# Sequence changes in a minibinder against fucose isomerase

Target, bacterial fucose isomerase: MLKKINPLITPELMKILMEMGHTDEIVFSDRNFPAVSHAQRLVRYPGVGIQELLRAVLEYFPIDYATDTPAVVMRIPADSDYTGNIQGEYKALLDEFHEKPVQFEQLDRWDFYDRAGRAFAVVATGETARFANLILRKGIVR

Starting binder: QPLTRAERLEAARRRILAMDEAEAQRIAAAFYQLGAAGRNRRGRRLSPEDLEQMARNFREEIRDMSLSEIEELLRRVLGERV

The predicted pose of the binder on its target:
Amino acid sequence: MLKKINPLITPELMKILMEMGHTDEIVFSDRNFPAVSHAQRLVRYPGVGIQELLRAVLEYFPIDYATDTPAVVMRIPADSDYTGNIQGEYKALLDEFHEKPVQFEQLDRWDFYDRAGRAFAVVATGETARFANLILRKGIVR
Amino acid sequence: QPLTRAERLEAARRRILAMDEAEAQRIAAAFYQLGAAGRNRRGRRLSPEDLEQMARNFREEIRDMSLSEIEELLRRVLGERV
Repeated sequence: MLKKINPLITPELMKILMEMGHTDEIVFSDRNFPAVSHAQRLVRYPGVGIQELLRAVLEYFPIDYATDTPAVVMRIPADSDYTGNIQGEYKALLDEFHEKPVQFEQLDRWDFYDRAGRAFAVVATGETARFANLILRKGIVR
Repeated sequence: QPLTRAERLEAARRRILAMDEAEAQRIAAAFYQLGAAGRNRRGRRLSPEDLEQMARNFREEIRDMSLSEIEELLRRVLGERV
């Protein structure tokens, strides 16, 4: 453990966060996401939810200013029986750390998988909520 | 009476969930856009255990899908219209 470093940030995750360049993307995936098959670089966080991990990461990770949609989520179909609000909870959290309101780019499932396959890294979490996968685009430190 | 669209899509869900393991793995690979021969996007061959887990994850997804998602899966992955 180090002073001032959030204990959820492992050396492996910190290395990834520091190596990412401007506009590189990182995926936070739920437990069902095909992370092994899609990740260029894989970090595992079993037993940790995305919101808890995201809050720790956002202490260090600058969100991209260059786009109004620096965050990507899966589109929830209009006829889905999903009743949660995980994506709205992400928006509130991202808005807490970002200097302007975050808007989501929404992708259908297969476009999301394509986007995730191009990301710098996938952080595979134990998240159980549906439609909980999130992609963030890295900005610059200002 | 002919089956409704909703009834046909529910029947398709049941048919997909009833597939044997080999077929489930083949369809799951297409669903997850895996490369030829079961390789991941980095070219690494998936183990038999990884393929089995992939098929389990696929079945969980199928159980939770809305009818519009099932219809898109049929069209996009199986080349079928309802």

All structures and outcomes here come from computational prediction, and none has been measured.

## N57W and E61D

Problem: Would the N57W, E61D candidate outcompete the starting sequence for the target?

Solution: No, it is predicted to lose badly. Binder N57 originally rests against target N32, and binder E61 forms a salt bridge with target R109. The candidate cannot be placed reliably, so contacts cannot explain the loss. The starting design remains the parent sequence.

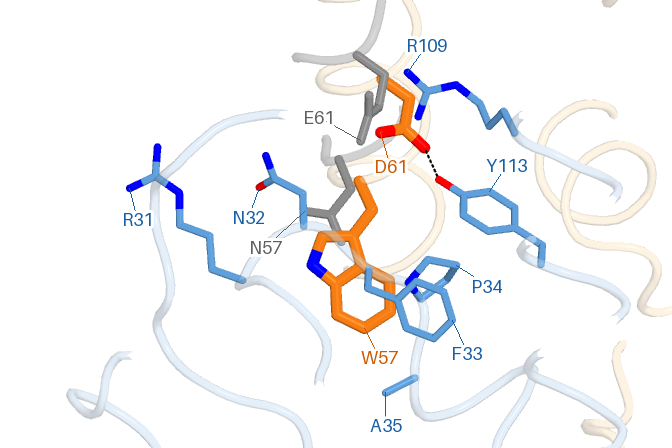
N57W and E61D near target N32 and R109, with old side chains gray, new ones orange and target residues blue. In every panel, a dashed line is a polar contact in that particular model; the discussion ignores those that don't recur across predictions.

## R41Y and L73M

Problem: Does the R41Y, L73M candidate bind less well than the parent sequence?

Solution: No, it is predicted to bind better, and both changes are kept. In binder helix 4, M73 lies against target W110, which leucine only grazed. In the loop, Y41 gives up arginine's salt bridge to target D114 and backbone hydrogen bond to target S37. Flexible methionine fitting against the indole may outweigh those losses, but neither change is tested alone.

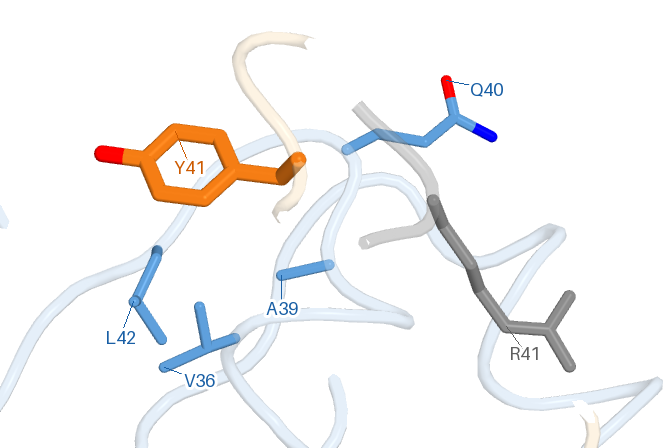
R41Y near target V36 and Q40, with the old binder laid onto the new pose.

## Q33F and S66R

Problem: Is binding preserved, improved or reduced following Q33F and S66R?

Solution: Predicted binding is greatly reduced, and the parent sequence stays. Binder Q33 originally touches target W110, and binder S66 hydrogen-bonds to target D79. Larger side chains might crowd these loops, but the candidate has no dependable pose to check.

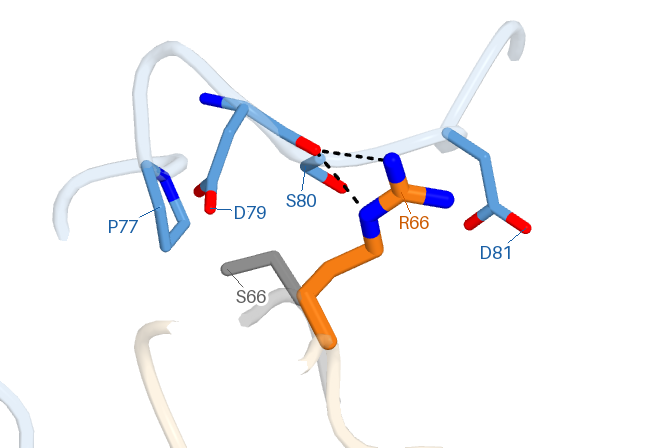
S66R near target P77, D79 and S80.

## Y32F and E61T

Problem: Would the Y32F, E61T candidate outcompete the parent sequence?

Solution: Yes, by a wide predicted margin, and both changes carry forward. Without the hydroxyl, binder F32 keeps its contacts with target P34 and Y113 and adds packing against H38. Binder T61 gives up the salt bridge to target R109, which thus appears dispensable. Binder Q33 and Y41 gain hydrogen bonds to target D114 and S37, respectively. The less polar ring may seat better, though either change could be responsible.

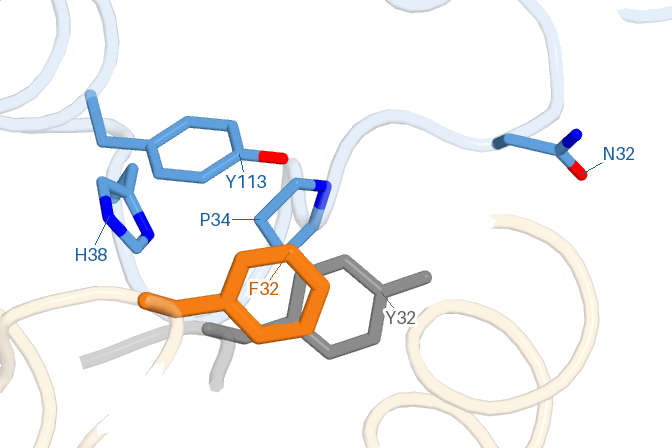
Y32F among target P34, H38 and Y113.

## Q33K and T61L

Problem: Does the Q33K, T61L candidate bind less well than the parent sequence?

Solution: Yes, much less well in the prediction, so neither change stays. Binder K33 forms a salt bridge with target D114, replacing glutamine's hydrogen bonds to that residue and the W110 backbone. Binder L61 presses against target N32, while binder F32 loses its packing with target H38. The new charge pair may not repay a disturbed fit.

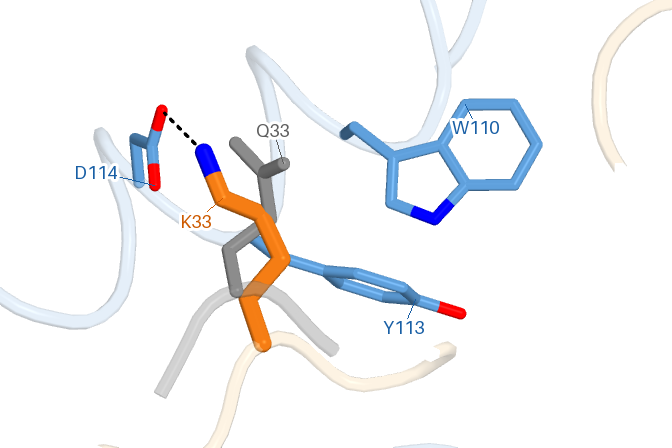
Q33K beside target W110, Y113 and D114.

## L46Y and L67K

Problem: Is binding preserved, improved or reduced following L46Y and L67K?

Solution: Modelled binding is reduced, and both changes are dropped. Binder Y46 reaches target V36 as well as S37, while position 67 only brushes target D79 with either side chain. The binder shifts, and its Q33 loses contacts with target W110 and D114, perhaps the price of accommodating the larger ring.

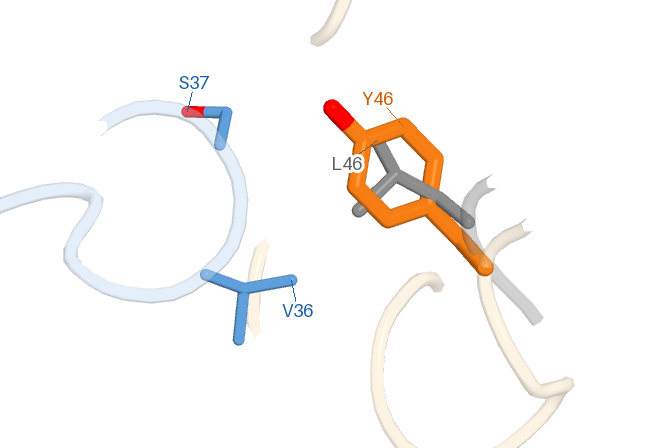
L46Y beside target V36 and S37.

## Q53E

Problem: Would the Q53E candidate outcompete the parent sequence?

Solution: Plausibly not; they are predicted to be evenly matched, and Q53 stays. The binder's glutamine has no lasting contact, whereas glutamate meets target V36 and forms a salt bridge with target R44. The cost of stripping water from the charges may cancel the gain.

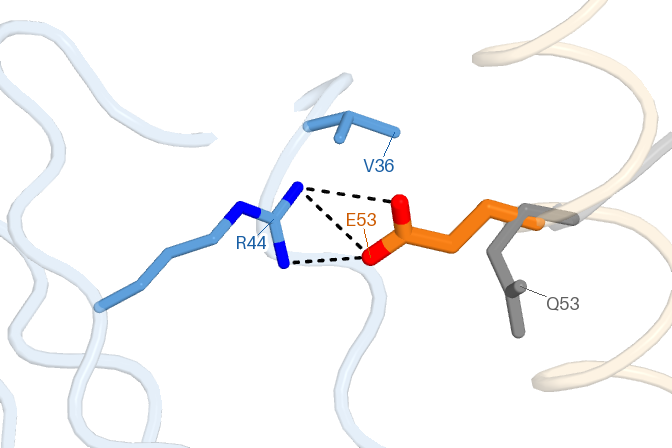
Q53E beside target V36 and R44.

## R56A

Problem: Does the R56A candidate bind less well than the parent sequence?

Solution: No, it is expected to bind about as well. Neither side chain at this position in binder helix 3 steadily touches the target, which probably explains the indifference. The parent sequence keeps R56.

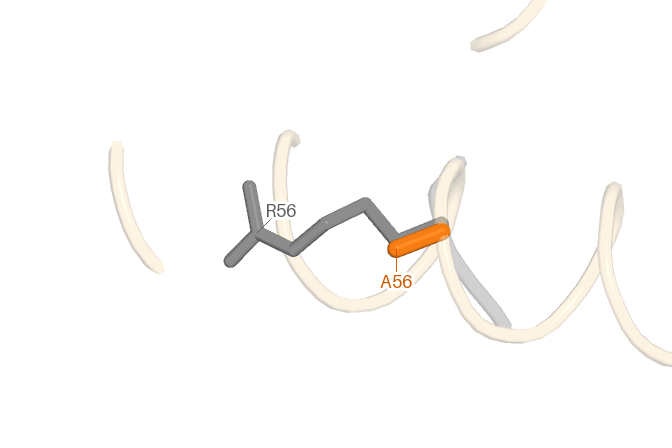
R56A, with no target residue close enough to draw.

## E60G

Problem: Is binding preserved, improved or reduced following E60G?

Solution: Predicted binding improves, and G60 joins the parent sequence. Binder E60 only skims target N32, whereas glycine hydrogen-bonds to it through the backbone. Binder Y41, Q53 and N57 gain contacts with target D114, V36 and F33, respectively. Glycine usually costs helix stability, but here removing the side chain may let helix 3 settle closer.

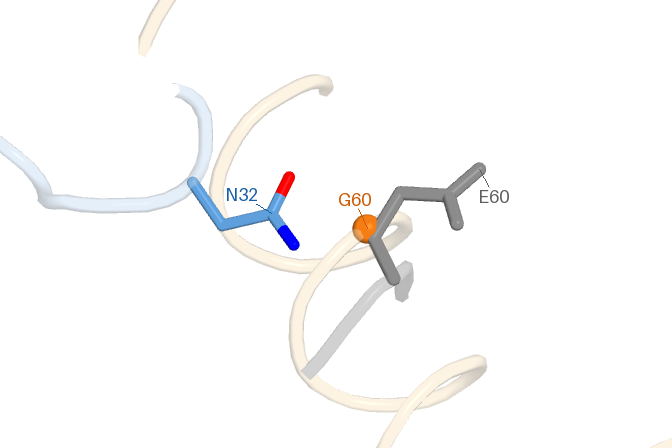
E60G beside target N32.

## L46Y and E69A

Problem: Would the L46Y, E69A candidate outcompete the parent sequence?

Solution: No, it is predicted to lose heavily and is discarded. Binder E69 touches target P77 and pairs with target R109; alanine does neither. Binder Y46 again adds target V36, and again the pose shifts and binder Q33 loses contacts. Both the bulkier loop and the missing salt bridge may contribute.

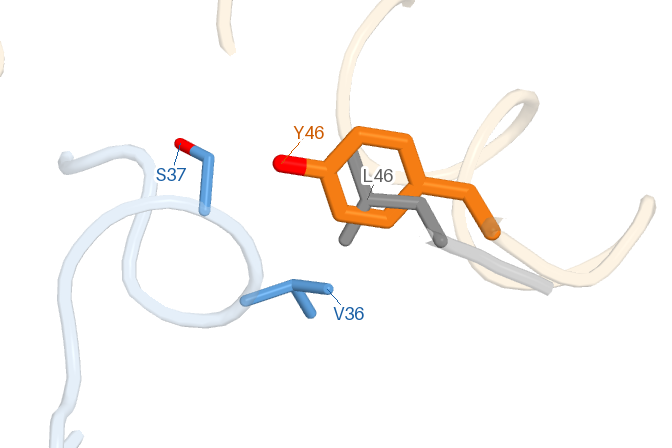
L46Y next to target V36 and S37.

## F31I and R76E

Problem: Does the F31I, R76E candidate bind less well than the parent sequence?

Solution: Yes, computed binding is far weaker, and the parent sequence stands. Binder F31 lies against target R109, W110 and Y113 and makes a backbone hydrogen bond to W110. Isoleucine keeps only the W110 packing, binder E76 loses arginine's contact with that same indole, and the pose moves. Both changes plausibly uncover this aromatic patch.

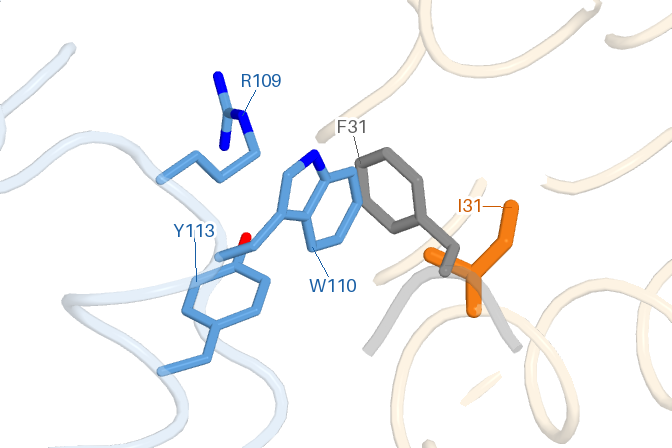
F31I beside target R109, W110 and Y113.

## L46S and N57T

Problem: Is binding preserved, improved or reduced following L46S and N57T?

Solution: It is predicted to fall sharply, so neither change is kept. Binder S46 loses leucine's contact with target S37. Binder T57 still meets target N32 and F33, but lacks asparagine's contact with P34 and hydrogen bond to the R31 backbone. Both replacements may be too short, and their effects cannot be separated.

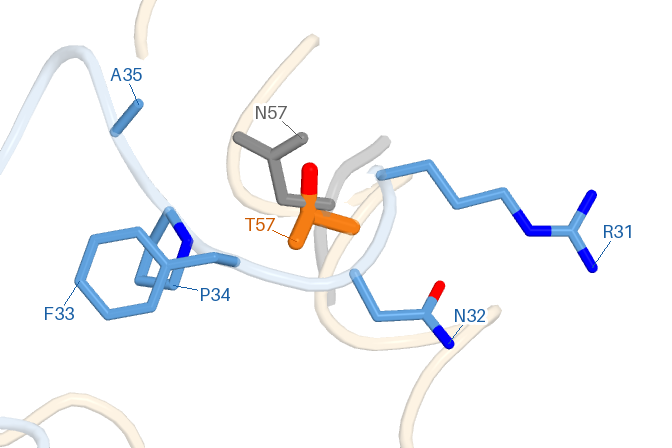
N57T near target R31, N32, F33 and P34.

## F31Y

Problem: Would the F31Y candidate outcompete the parent sequence?

Solution: No, it is expected to lose by a large margin, and F31 stays. Binder Y31 gains a hydrogen bond to target Y113 but loses packing against target R109, and binder Q33 loses its hydrogen bond to target D114. As a lone change, this suggests that the site has little tolerance for an added hydroxyl.

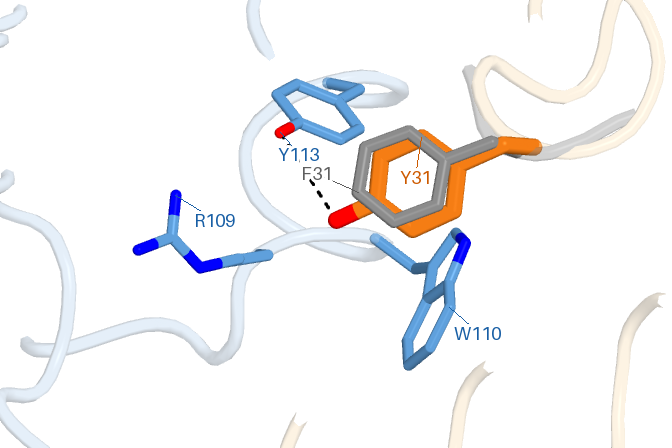
F31Y among target R109, W110 and Y113.

## R42E and D50W

Problem: Does the R42E, D50W candidate bind less well than the parent sequence?

Solution: Yes, far less well as modelled, and it is set aside. Binder R42 touches and hydrogen-bonds to target Q40, whereas glutamate makes no lasting contact. Binder W50 merely meets target V36, as aspartate did, and binder Y41 loses packing against target H38 and D114. Charge reversal, added bulk or both may unsettle the loop.

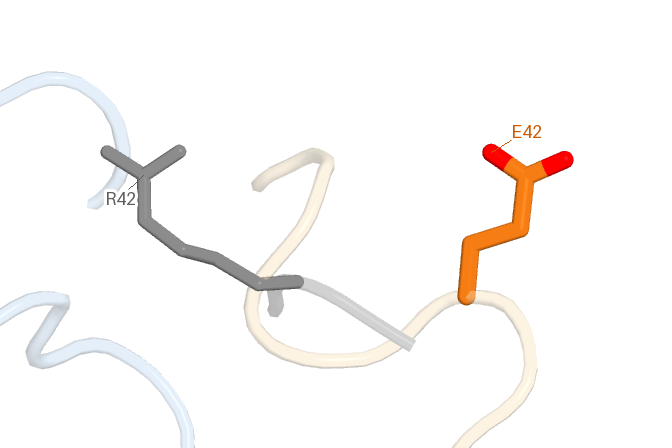
R42E, with the old binder laid onto the new pose and no target residue close enough to draw.

## N57F and E72K

Problem: Is binding preserved, improved or reduced following N57F and E72K?

Solution: Predicted binding is much reduced, and both changes are dropped. Binder F57 still contacts target N32, F33 and P34, but its ring cannot replace the hydrogen bond to the R31 backbone. Binder G60 also loses its bond to target N32. Binder K72 stays against target W110 and adds a salt bridge to target D108. The lost hydrogen bonds may dominate, though K72 could share the blame.

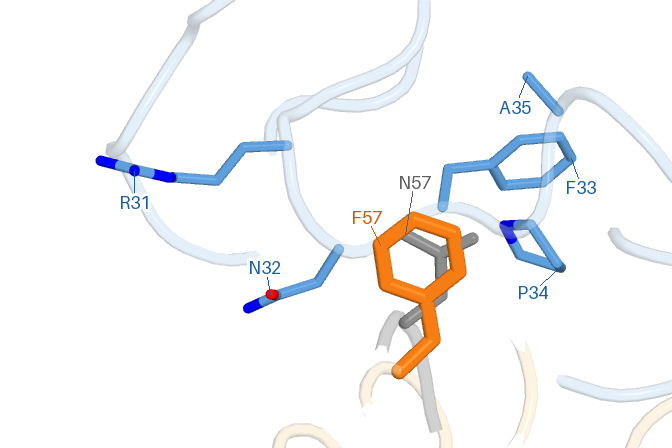
N57F near target R31, N32, F33 and P34.

## S68A

Problem: Would the S68A candidate outcompete the parent sequence?

Solution: Plausibly not; the prediction puts them about level, and S68 stays. The binder's serine hydrogen-bonds to target D79, which alanine hardly reaches. That bond seems to add little, perhaps because water can replace it.

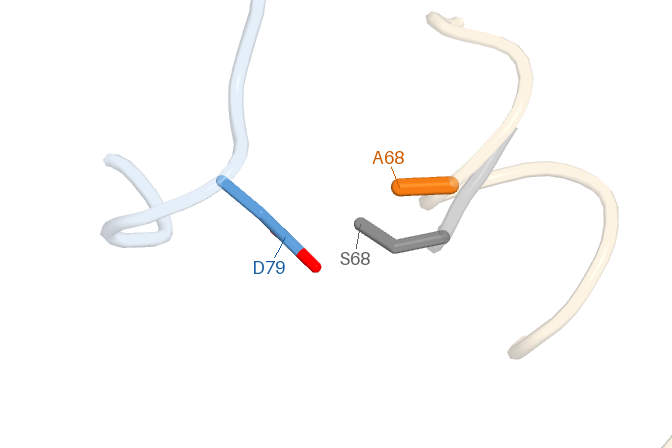
S68A beside target D79.

## What this target wants from a binder

The best design carries Y32F, R41Y, E60G, E61T and L73M. It is predicted to bind far better than the start, with a confidently modelled interface.

Final binder: QPLTRAERLEAARRRILAMDEAEAQRIAAAFFQLGAAGRNYRGRRLSPEDLEQMARNFRGTIRDMSLSEIEEMLRRVLGERV

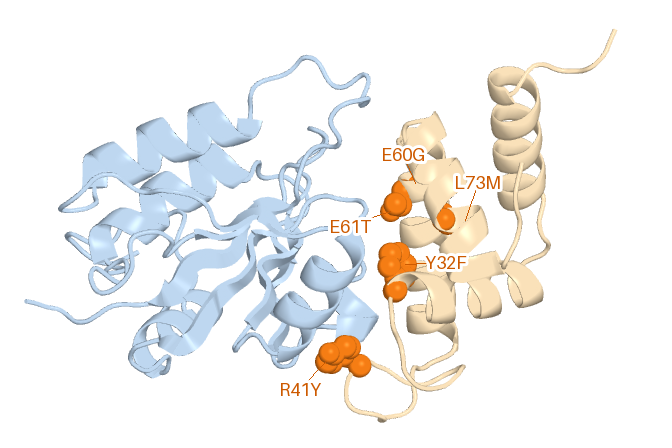
The final complex, with the target pale blue, the binder pale orange and side chains that differ from the start as orange spheres.

The predictions favor phenylalanines at binder positions 31 and 32, the first against target R109, W110 and Y113, the second against target P34, H38 and Y113. Around them, they favor neutral amides: binder Q33 bonding to target D114, and binder N57 to the target R31 backbone. Small residues, binder G60 and T61, suit the approach to target N32.

The favored design also has binder Y41 and L46 at target S37, binder R42 at target Q40, binder E69 at target R109, binder R76 at target W110, and methionine at position 73. Support for these, as for positions 32, 33, 57 and 61, comes only from paired changes. Binder positions 53, 56 and 68 tolerate the replacements tried.

The predictions argue against tyrosine at binder position 31 and, less directly, against isoleucine there, tyrosine or serine at 46, and replacing Q33 or N57. They generally favor preserving the aromatic packing and its neighboring hydrogen bonds over trading them for a new salt bridge or a larger side chain.